# Side-chain substitutions in a minibinder against a DUF3127 domain-containing protein

The starting design was a helical minibinder of 93 residues, set against a DUF3127 domain-containing protein from the FCB group. All structures and binding effects described here are model predictions, not experimental findings.

Target sequence: MDLKITGTVKKLLEEQSGESQKGPWRKQEFILETEGNYPKQICIVQWGDNIDSFGVQIDERVTVSIDIASREYNERWYTDVKAWKVEREGSGGTPPMPDDEPFPDPAESGDGDGDGDDGLPF

Starting design: SNSSLSAEEREELVLMAIQMMYSIFGDLEREYPDDPKAQAIIQKYKQLLDKDPEAALKYVYDNPEVLEKLAKEDPNAKEEFDIMMDMLEQLAQ

The predicted pose of the binder on its target:
Amino acid sequence: MDLKITGTVKKLLEEQSGESQKGPWRKQEFILETEGNYPKQICIVQWGDNIDSFGVQIDERVTVSIDIASREYNERWYTDVKAWKVEREGSGGTPPMPDDEPFPDPAESGDGDGDGDDGLPF
Amino acid sequence: SNSSLSAEEREELVLMAIQMMYSIFGDLEREYPDDPKAQAIIQKYKQLLDKDPEAALKYVYDNPEVLEKLAKEDPNAKEEFDIMMDMLEQLAQ
Repeated sequence: MDLKITGTVKKLLEEQSGESQKGPWRKQEFILETEGNYPKQICIVQWGDNIDSFGVQIDERVTVSIDIASREYNERWYTDVKAWKVEREGSGGTPPMPDDEPFPDPAESGDGDGDGDDGLPF
Repeated sequence: SNSSLSAEEREELVLMAIQMMYSIFGDLEREYPDDPKAQAIIQKYKQLLDKDPEAALKYVYDNPEVLEKLAKEDPNAKEEFDIMMDMLEQLAQ
């Protein structure tokens, strides 16, 4: 199952590039603001040619497929969010149900009536 | 920054190399969805990196051929691999 975040691109951070023995490399981060009643800002990284092919723009609503991984170094943990696919609104993606739908009736519907209805038939 | 790597610059470079390696794994997992041998290799690298990041970086620096071979079929992974190897060369200096 892919991890996805839908939101609005609020900022494009300065693109970093370096000269290496094998040629230039490119890294760019952007800030995605999540939807809902308590929006959060997520810093997402993109590398190389994806910067151009994703083509994210400020104020654009996108759904970003991400990899999340953490690395430990010197007893500290660092978590990175990397974009590997970007979709635009109306191109599919997950329908927005941000403020009304955590998961409809997870545990509470489980106490719904005890009519043999503990979620699944068995 | 200037001169040889400061302690802070070295730490940042190590963290970035580790970040690149996880980024490569993500690309490779998507590149080889139906190849259980490739997936097993990727998982082995992930386990080493999870347990001892500096040992993983040294292992890849000393034995680049397997990961490079997997990465070369995906231009994104290949670019990331080349950048990571340059970082590792700088760290070995």

The binder's first helix lay across the target's strands, meeting W47, R71, Y73, Y78, D80, K82 and W84. Its fifth helix reached target S20, W25, G48, N50 and K82. Each variant was built on the best design so far and compared with it.

## L15->Q

Binder L15, in the first helix, rested against target Y73 and Y78 and hydrogen-bonded to R71 through its backbone. Predicted affinity was retained, and the substitution was not kept. Q15 touched Y73 and hydrogen-bonded to R71, while binder V14 and E54 lost Y73. Polar contact may have offset the lost packing.

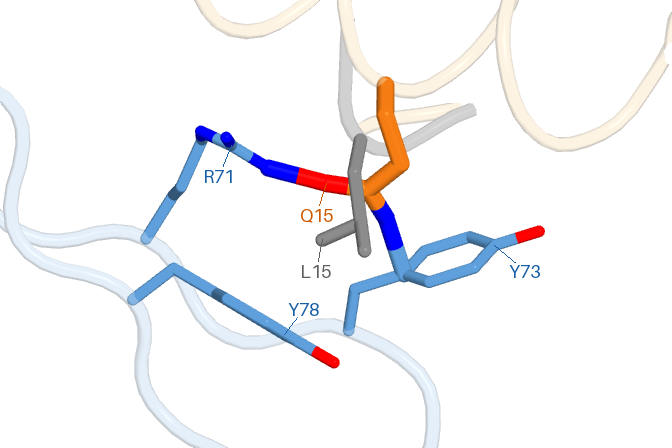
L15->Q beside target R71, Y73 and Y78, with the old side chain gray, the new one orange and target residues blue. Each close-up shows one of several predicted models, with close polar atoms joined by dashes; the text goes by what most predictions agree on, which may be fewer bonds.

## M20->L + E79->D + I83->M

Binder M20 lay against target W47. In the fifth helix, E79 touched target G48 near the like-charged D49, and I83 touched W25. This variant looked like a far better binder in the model and became the best design so far.

In a shifted pose, L20 still met target W47 and M83 spanned W25 and W47. D79 touched both tryptophans and G48 and hydrogen-bonded to the R26 backbone. Fuller coverage of the aromatic rings probably helped, though no single substitution can be credited.

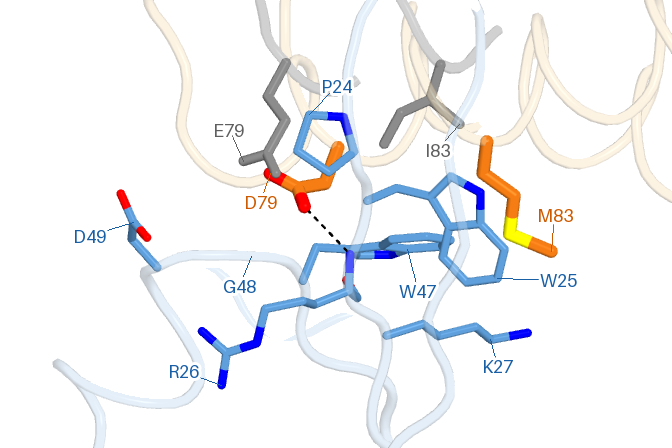
E79->D and I83->M with target W25, R26, W47, G48 and nearby residues.

## D79->K

Binder D79 sat against target W25, W47 and G48, bonded to the R26 backbone. Modeling suggested that with lysine the binder lost much of its affinity. The pose shifted and K79 touched only target D49. The long, positive side chain apparently could not fit where aspartate had.

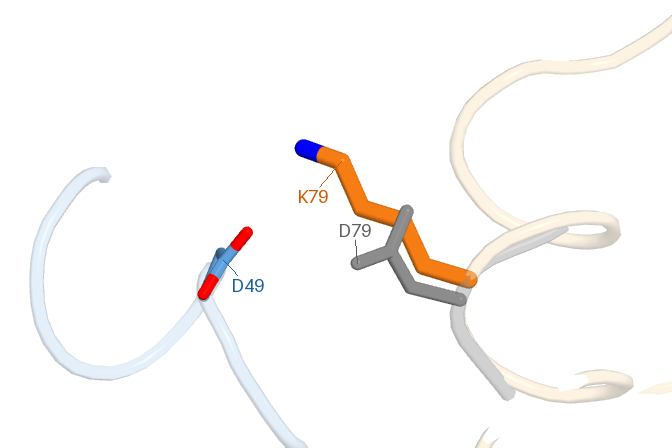
D79->K near target D49, with the old binder laid onto the new pose.

## L20->M + R30->E + E80->Y

Binder L20 touched target W47, while R30 formed a salt bridge with D67 and leaned on W84. Binder E80 hydrogen-bonded to target W47 and paired with K82. Predicted affinity fell sharply, and the model found no reliable placement. Methionine had been tolerated in the starting design, so removing the charge pairs is the likelier cause.

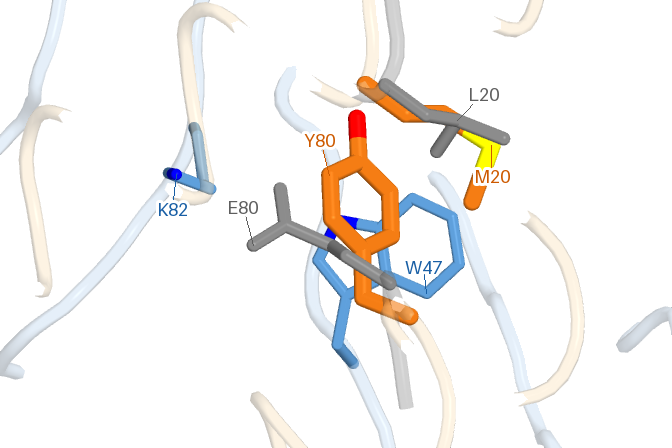
E80->Y and L20->M near target W47 and K82, with the variant laid onto the earlier design's pose.

## E80->Q

This substitution changed binder E80 alone, the partner of target W47 and K82. The variant looked like a far worse binder in the model. Q80 still touched W47, but the hydrogen bond and salt bridge were gone and the pose shifted. Because glutamine is nearly glutamate's size, the negative charge was probably what mattered.

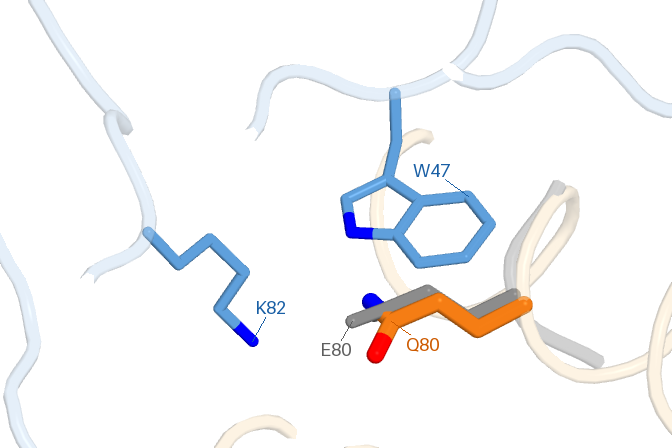
E80->Q beside target W47 and K82.

## D82->P

Binder D82, in the fifth helix, touched target K22, G23 and W25, with its backbone bonded to S20. Modeling suggested a loss of affinity. P82 kept those contacts and added target P24, so the contacts do not explain the loss. Proline lacks the amide hydrogen that a helix needs and may have strained this one.

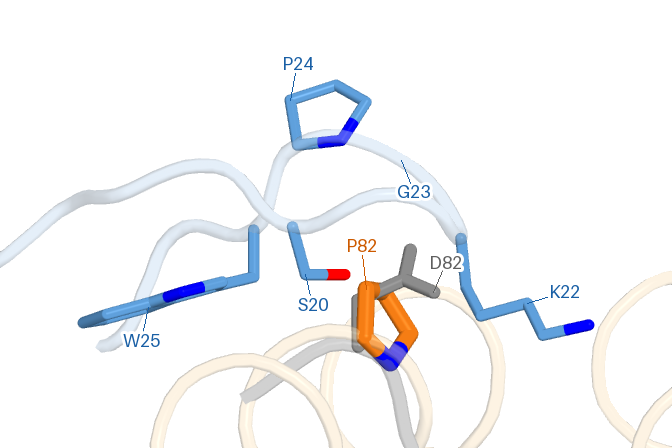
D82->P against target S20, K22, G23, P24 and W25.

## L15->H + P75->G + N76->E

Binder L15 touched target R71, Y73 and Y78, while P75 grazed W47 and N50. Binder N76 lay against target W47 and K82 and hydrogen-bonded to N50 and the A83 backbone. Predicted affinity held about level, and the variant was not kept.

H15 touched only target Y73, G75 had no lasting contact and E76 merely brushed W84. New hydrogen bonds from binder K72 and K78 to the backbone of target K22 and P24 may have compensated.

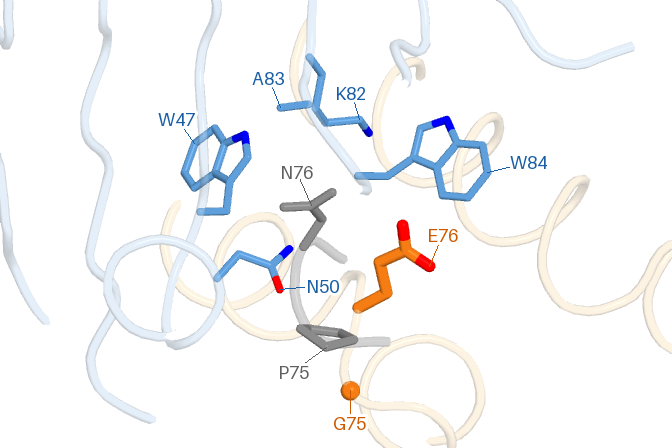
N76->E and P75->G near target W47, N50, K82, A83 and W84.

## L15->R + R30->A + E89->L

Binder L15 met target R71, Y73 and Y78, and R30 met D67 and W84. Binder E89 touched target S20 and Q21, bonding to the latter's backbone. The variant looked like a far worse binder and could not be placed with confidence. A positive charge near target R71 and the loss of polar contacts are both plausible causes.

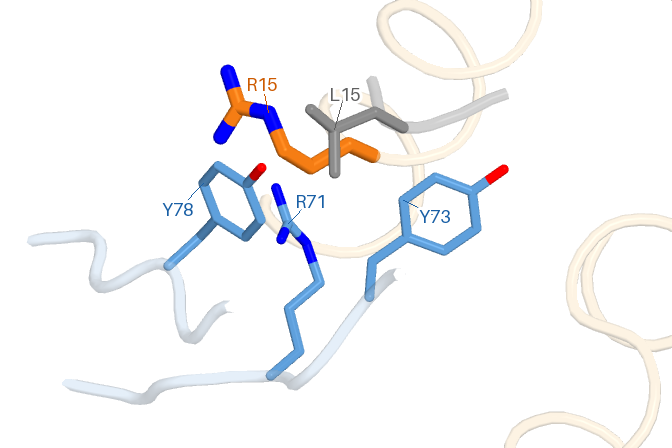
L15->R near target R71, Y73 and Y78, with the variant laid onto the earlier design's pose.

## S23->Y

Binder S23, in the first helix, hydrogen-bonded to target K82 through backbone and side chain. Modeling suggested a large loss of affinity, with no dependable pose. Tyrosine was probably too bulky for a spot where serine approached the target so closely.

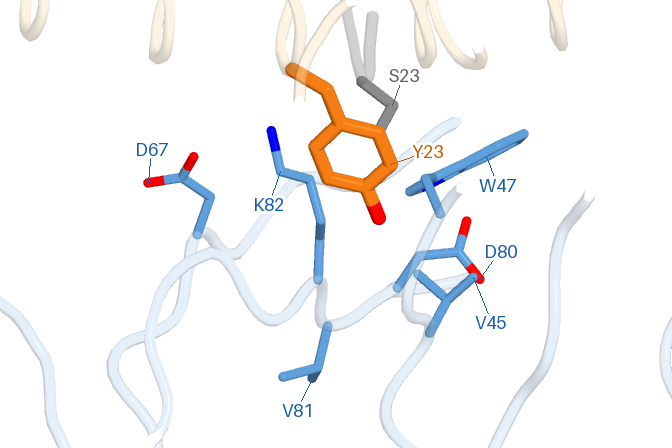
S23->Y among target V45, W47, D67, D80, V81 and K82.

## R30->V

Binder R30 paired with target D67 and lay against W84. Predicted affinity diminished with valine. V30 made no sustained contact, and binder Q19 lost its hydrogen bonds to target R71 and D80. A short, uncharged side chain apparently could replace neither arginine's reach nor its charge.

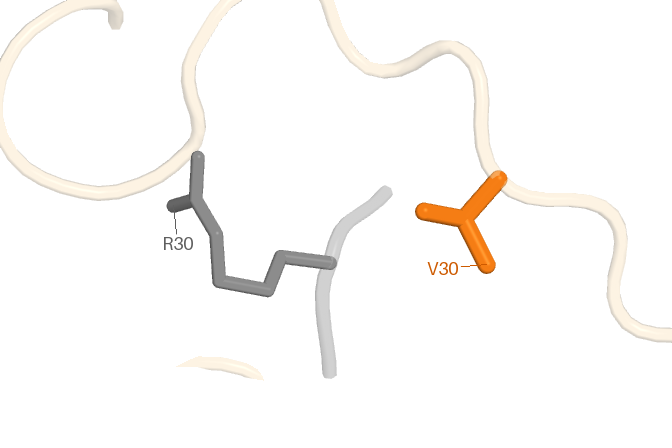
R30->V, with the old binder laid onto the new pose and no target residue close enough to draw.

## D27->T

Binder D27 formed a salt bridge with target K82, although it also lay near the like-charged D67. The threonine variant looked like a far worse binder in the model. T27 only hydrogen-bonded to K82, and binder R30 came off target W84. The attraction to lysine evidently outweighed any repulsion from D67.

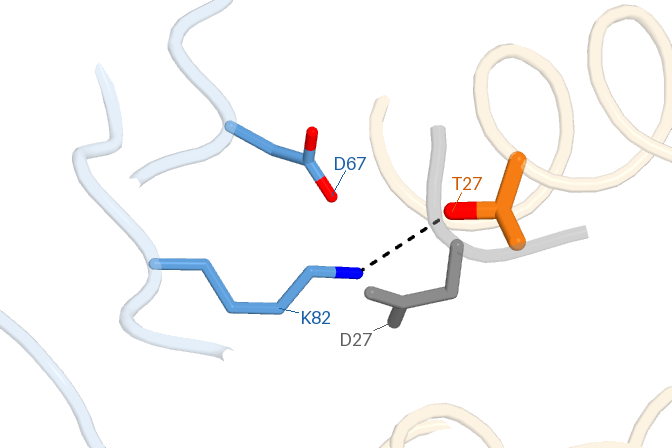
D27->T with target D67 and K82.

## G26->I + R30->K + D86->G

Binder G26 grazed target D67, and R30 engaged D67 and W84. Binder D86 touched target E19 and S20 and hydrogen-bonded to W25. Modeling suggested that the binder lost much of its affinity.

In a shifted pose, I26 pressed on target D67, K30 kept the salt bridge without W84, and G86 only skimmed S20 and W25. Hydrophobic bulk beside a charge, lost packing or a helix loosened by glycine could each have contributed.

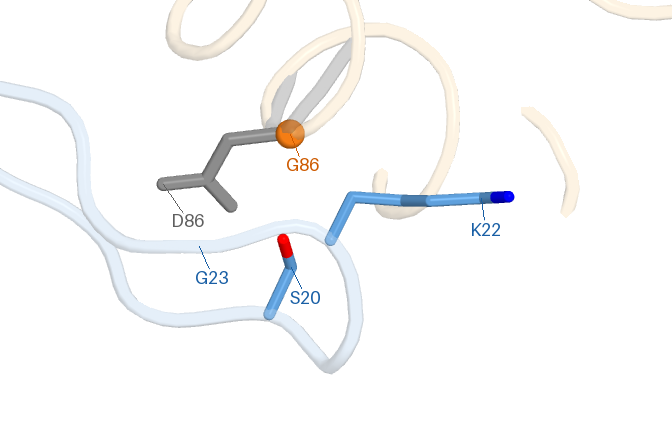
D86->G near target S20, K22 and G23, with the old binder laid onto the new pose.

## L15->Q, with L20, D79 and M83 present

In this background, binder L15 touched target R71, Y73 and Y78. Predicted affinity improved, and the variant became the best design so far. Q15 touched only Y73, so the contacts do not explain the gain. The same substitution had been neutral in the starting design, suggesting that its effect depended on the surrounding interface.

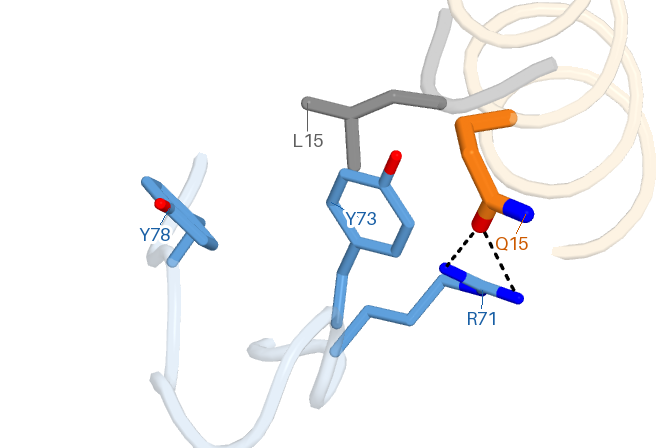
L15->Q beside target R71, Y73 and Y78.

## E68->R + D82->Q + E89->L

Binder E68, in the fourth helix, formed a salt bridge with target K22. Binder D82 met target S20, G23 and W25, and E89 met S20 and Q21. The variant looked like a far worse binder in the model. The pose shifted, and none of the new side chains held a contact. Stripping acidic residues from around this lysine-bearing loop may have released it.

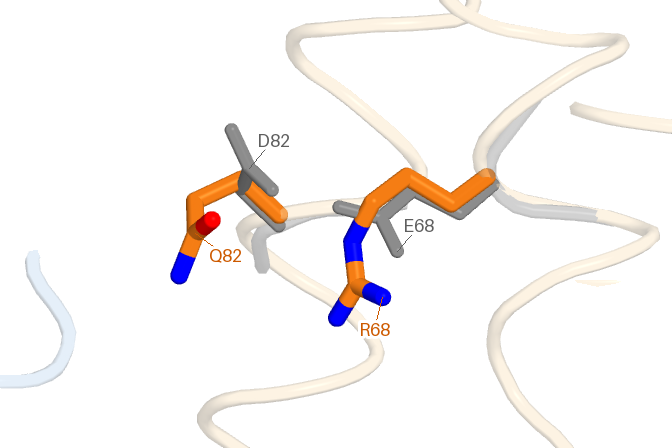
D82->Q and E68->R, with the old binder laid onto the new pose and no target residue close enough to draw.

## Q90->D

Binder Q90, near the end of the fifth helix, had no persistent target contact. Modeling suggested that aspartate cost affinity. D90 made no contact either, leaving the loss unexplained by the interface, although aspartate's poor helix propensity may have played a part.

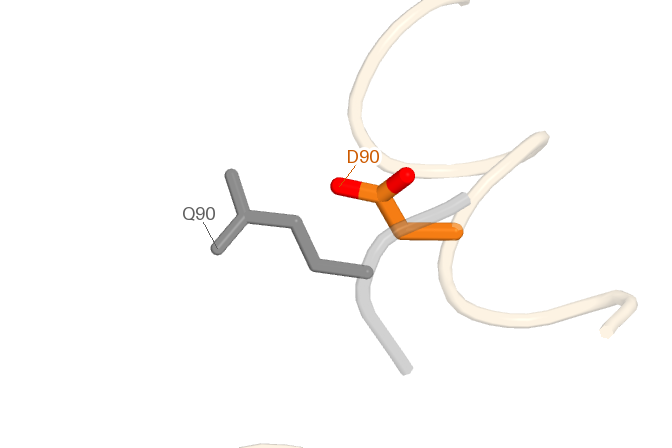
Q90->D, with no target residue close enough to draw.

## S23->E

Binder S23 was hydrogen-bonded to target K82. Predicted affinity dropped steeply with glutamate. E23 kept only the backbone bond and brought its charge close to target D80, while binder N76 lost contacts with W47 and K82. Together with the tyrosine variant, this suggests a position with little room, here with charge repulsion added.

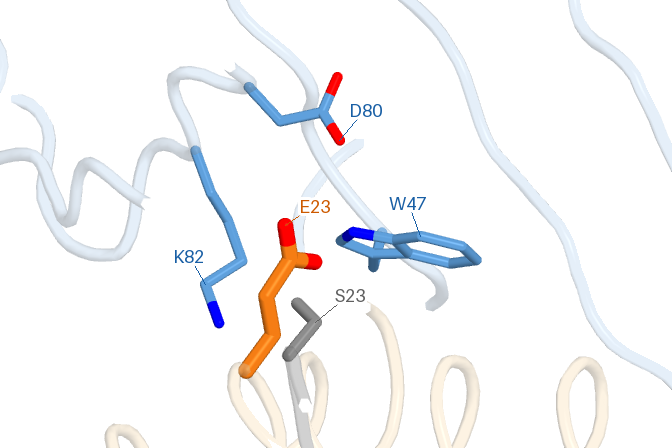
S23->E near target W47, D80 and K82.

## D79->Q

Binder D79 touched target W25, W47 and G48 and bonded to the R26 backbone. The glutamine variant looked like a worse binder in the model. It adopted a different pose, with Q79 against target G48 and D49 and bonded to the D49 backbone. Like lysine, glutamine left the tryptophans, suggesting that a short acidic side chain fitted better.

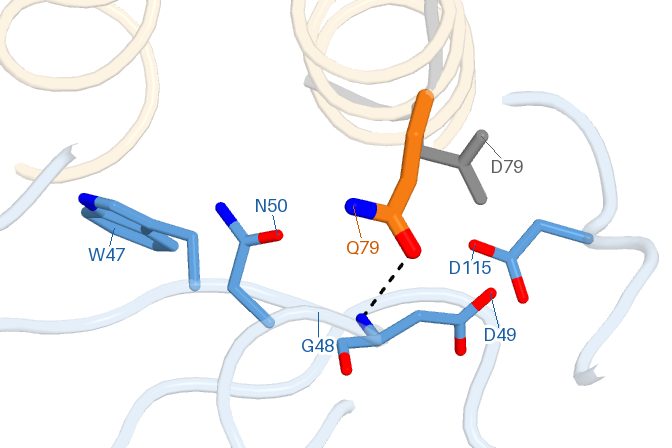
D79->Q near target W47, G48, D49, N50 and D115, with the old binder laid onto the new pose.

## D86->A

Binder D86 lay against target E19 and S20 and hydrogen-bonded to W25. Modeling suggested that with alanine the binder gained affinity, and this became the best design so far.

The pose shifted: A86 touched target K22 and G23, with its backbone bonded to S20. Binder L13 and M16 gained target W25, although E68 lost K22. A small, helix-favoring residue may have let the loop settle closer while removing a negative charge near target E19. Glycine, tried only alongside other substitutions, lacks that helix preference.

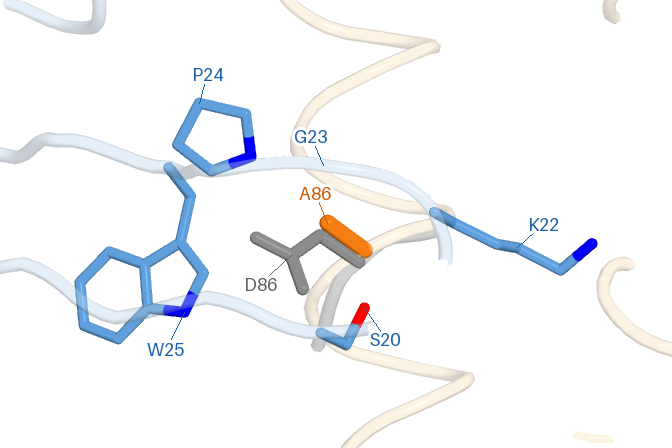
D86->A against target S20, K22, G23, P24 and W25, with the old binder laid onto the new pose.

## Y22->I

Binder Y22, in the first helix, rested on target R71. Predicted affinity was essentially unchanged, and the substitution was not kept. I22 also rested on R71, suggesting that this contact did not need an aromatic ring.

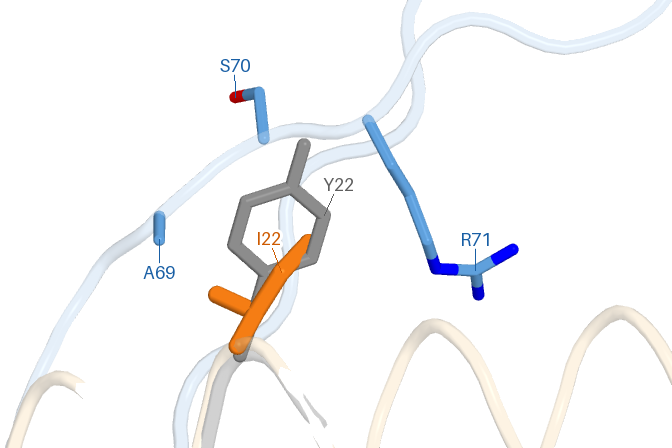
Y22->I beside target A69, S70 and R71.

## The final design

The best design overall carried L15->Q + M20->L + E79->D + I83->M + D86->A. It was predicted to bind far better than the starting design, with a confidently modeled interface.

Final sequence: SNSSLSAEEREELVQMAIQLMYSIFGDLEREYPDDPKAQAIIQKYKQLLDKDPEAALKYVYDNPEVLEKLAKEDPNAKDEFDMMMAMLEQLAQ

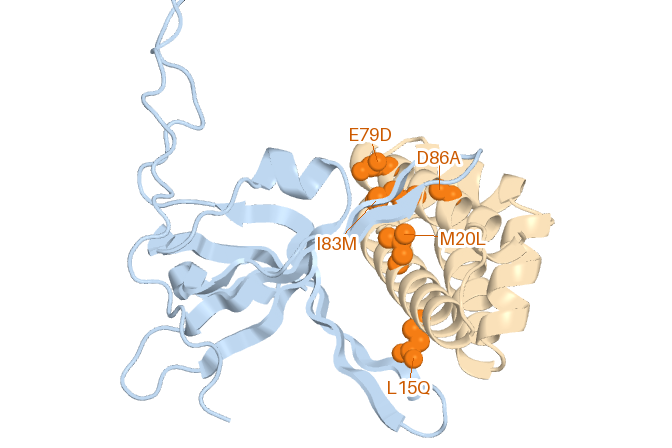
The whole final complex, with the target pale blue, the binder pale orange and side chains that differ from the start as orange spheres.

## What this target wants from a binder

The predictions favored hydrophobic cover for target W25 and W47, supplied in the final design by binder L13, M16, L20, M83 and M87. They also favored a polar network around target K82: acidic side chains at binder positions 27 and 80, and a small serine at 23. Binder R30 supplied the reach and charge to engage target D67 and W84.

Alanine was favored over aspartate at binder position 86, against the target's S20–G23 loop. Aspartate beat lysine and glutamine at 79, although in the final pose it had moved beside target D49. Glutamine at 15 helped in one background, and position 22 accepted either tyrosine or isoleucine.

The predictions argued against neutralizing the binder's salt bridges to target K82 and D67, enlarging position 23, or placing proline at 82 or aspartate at 90 in the fifth helix.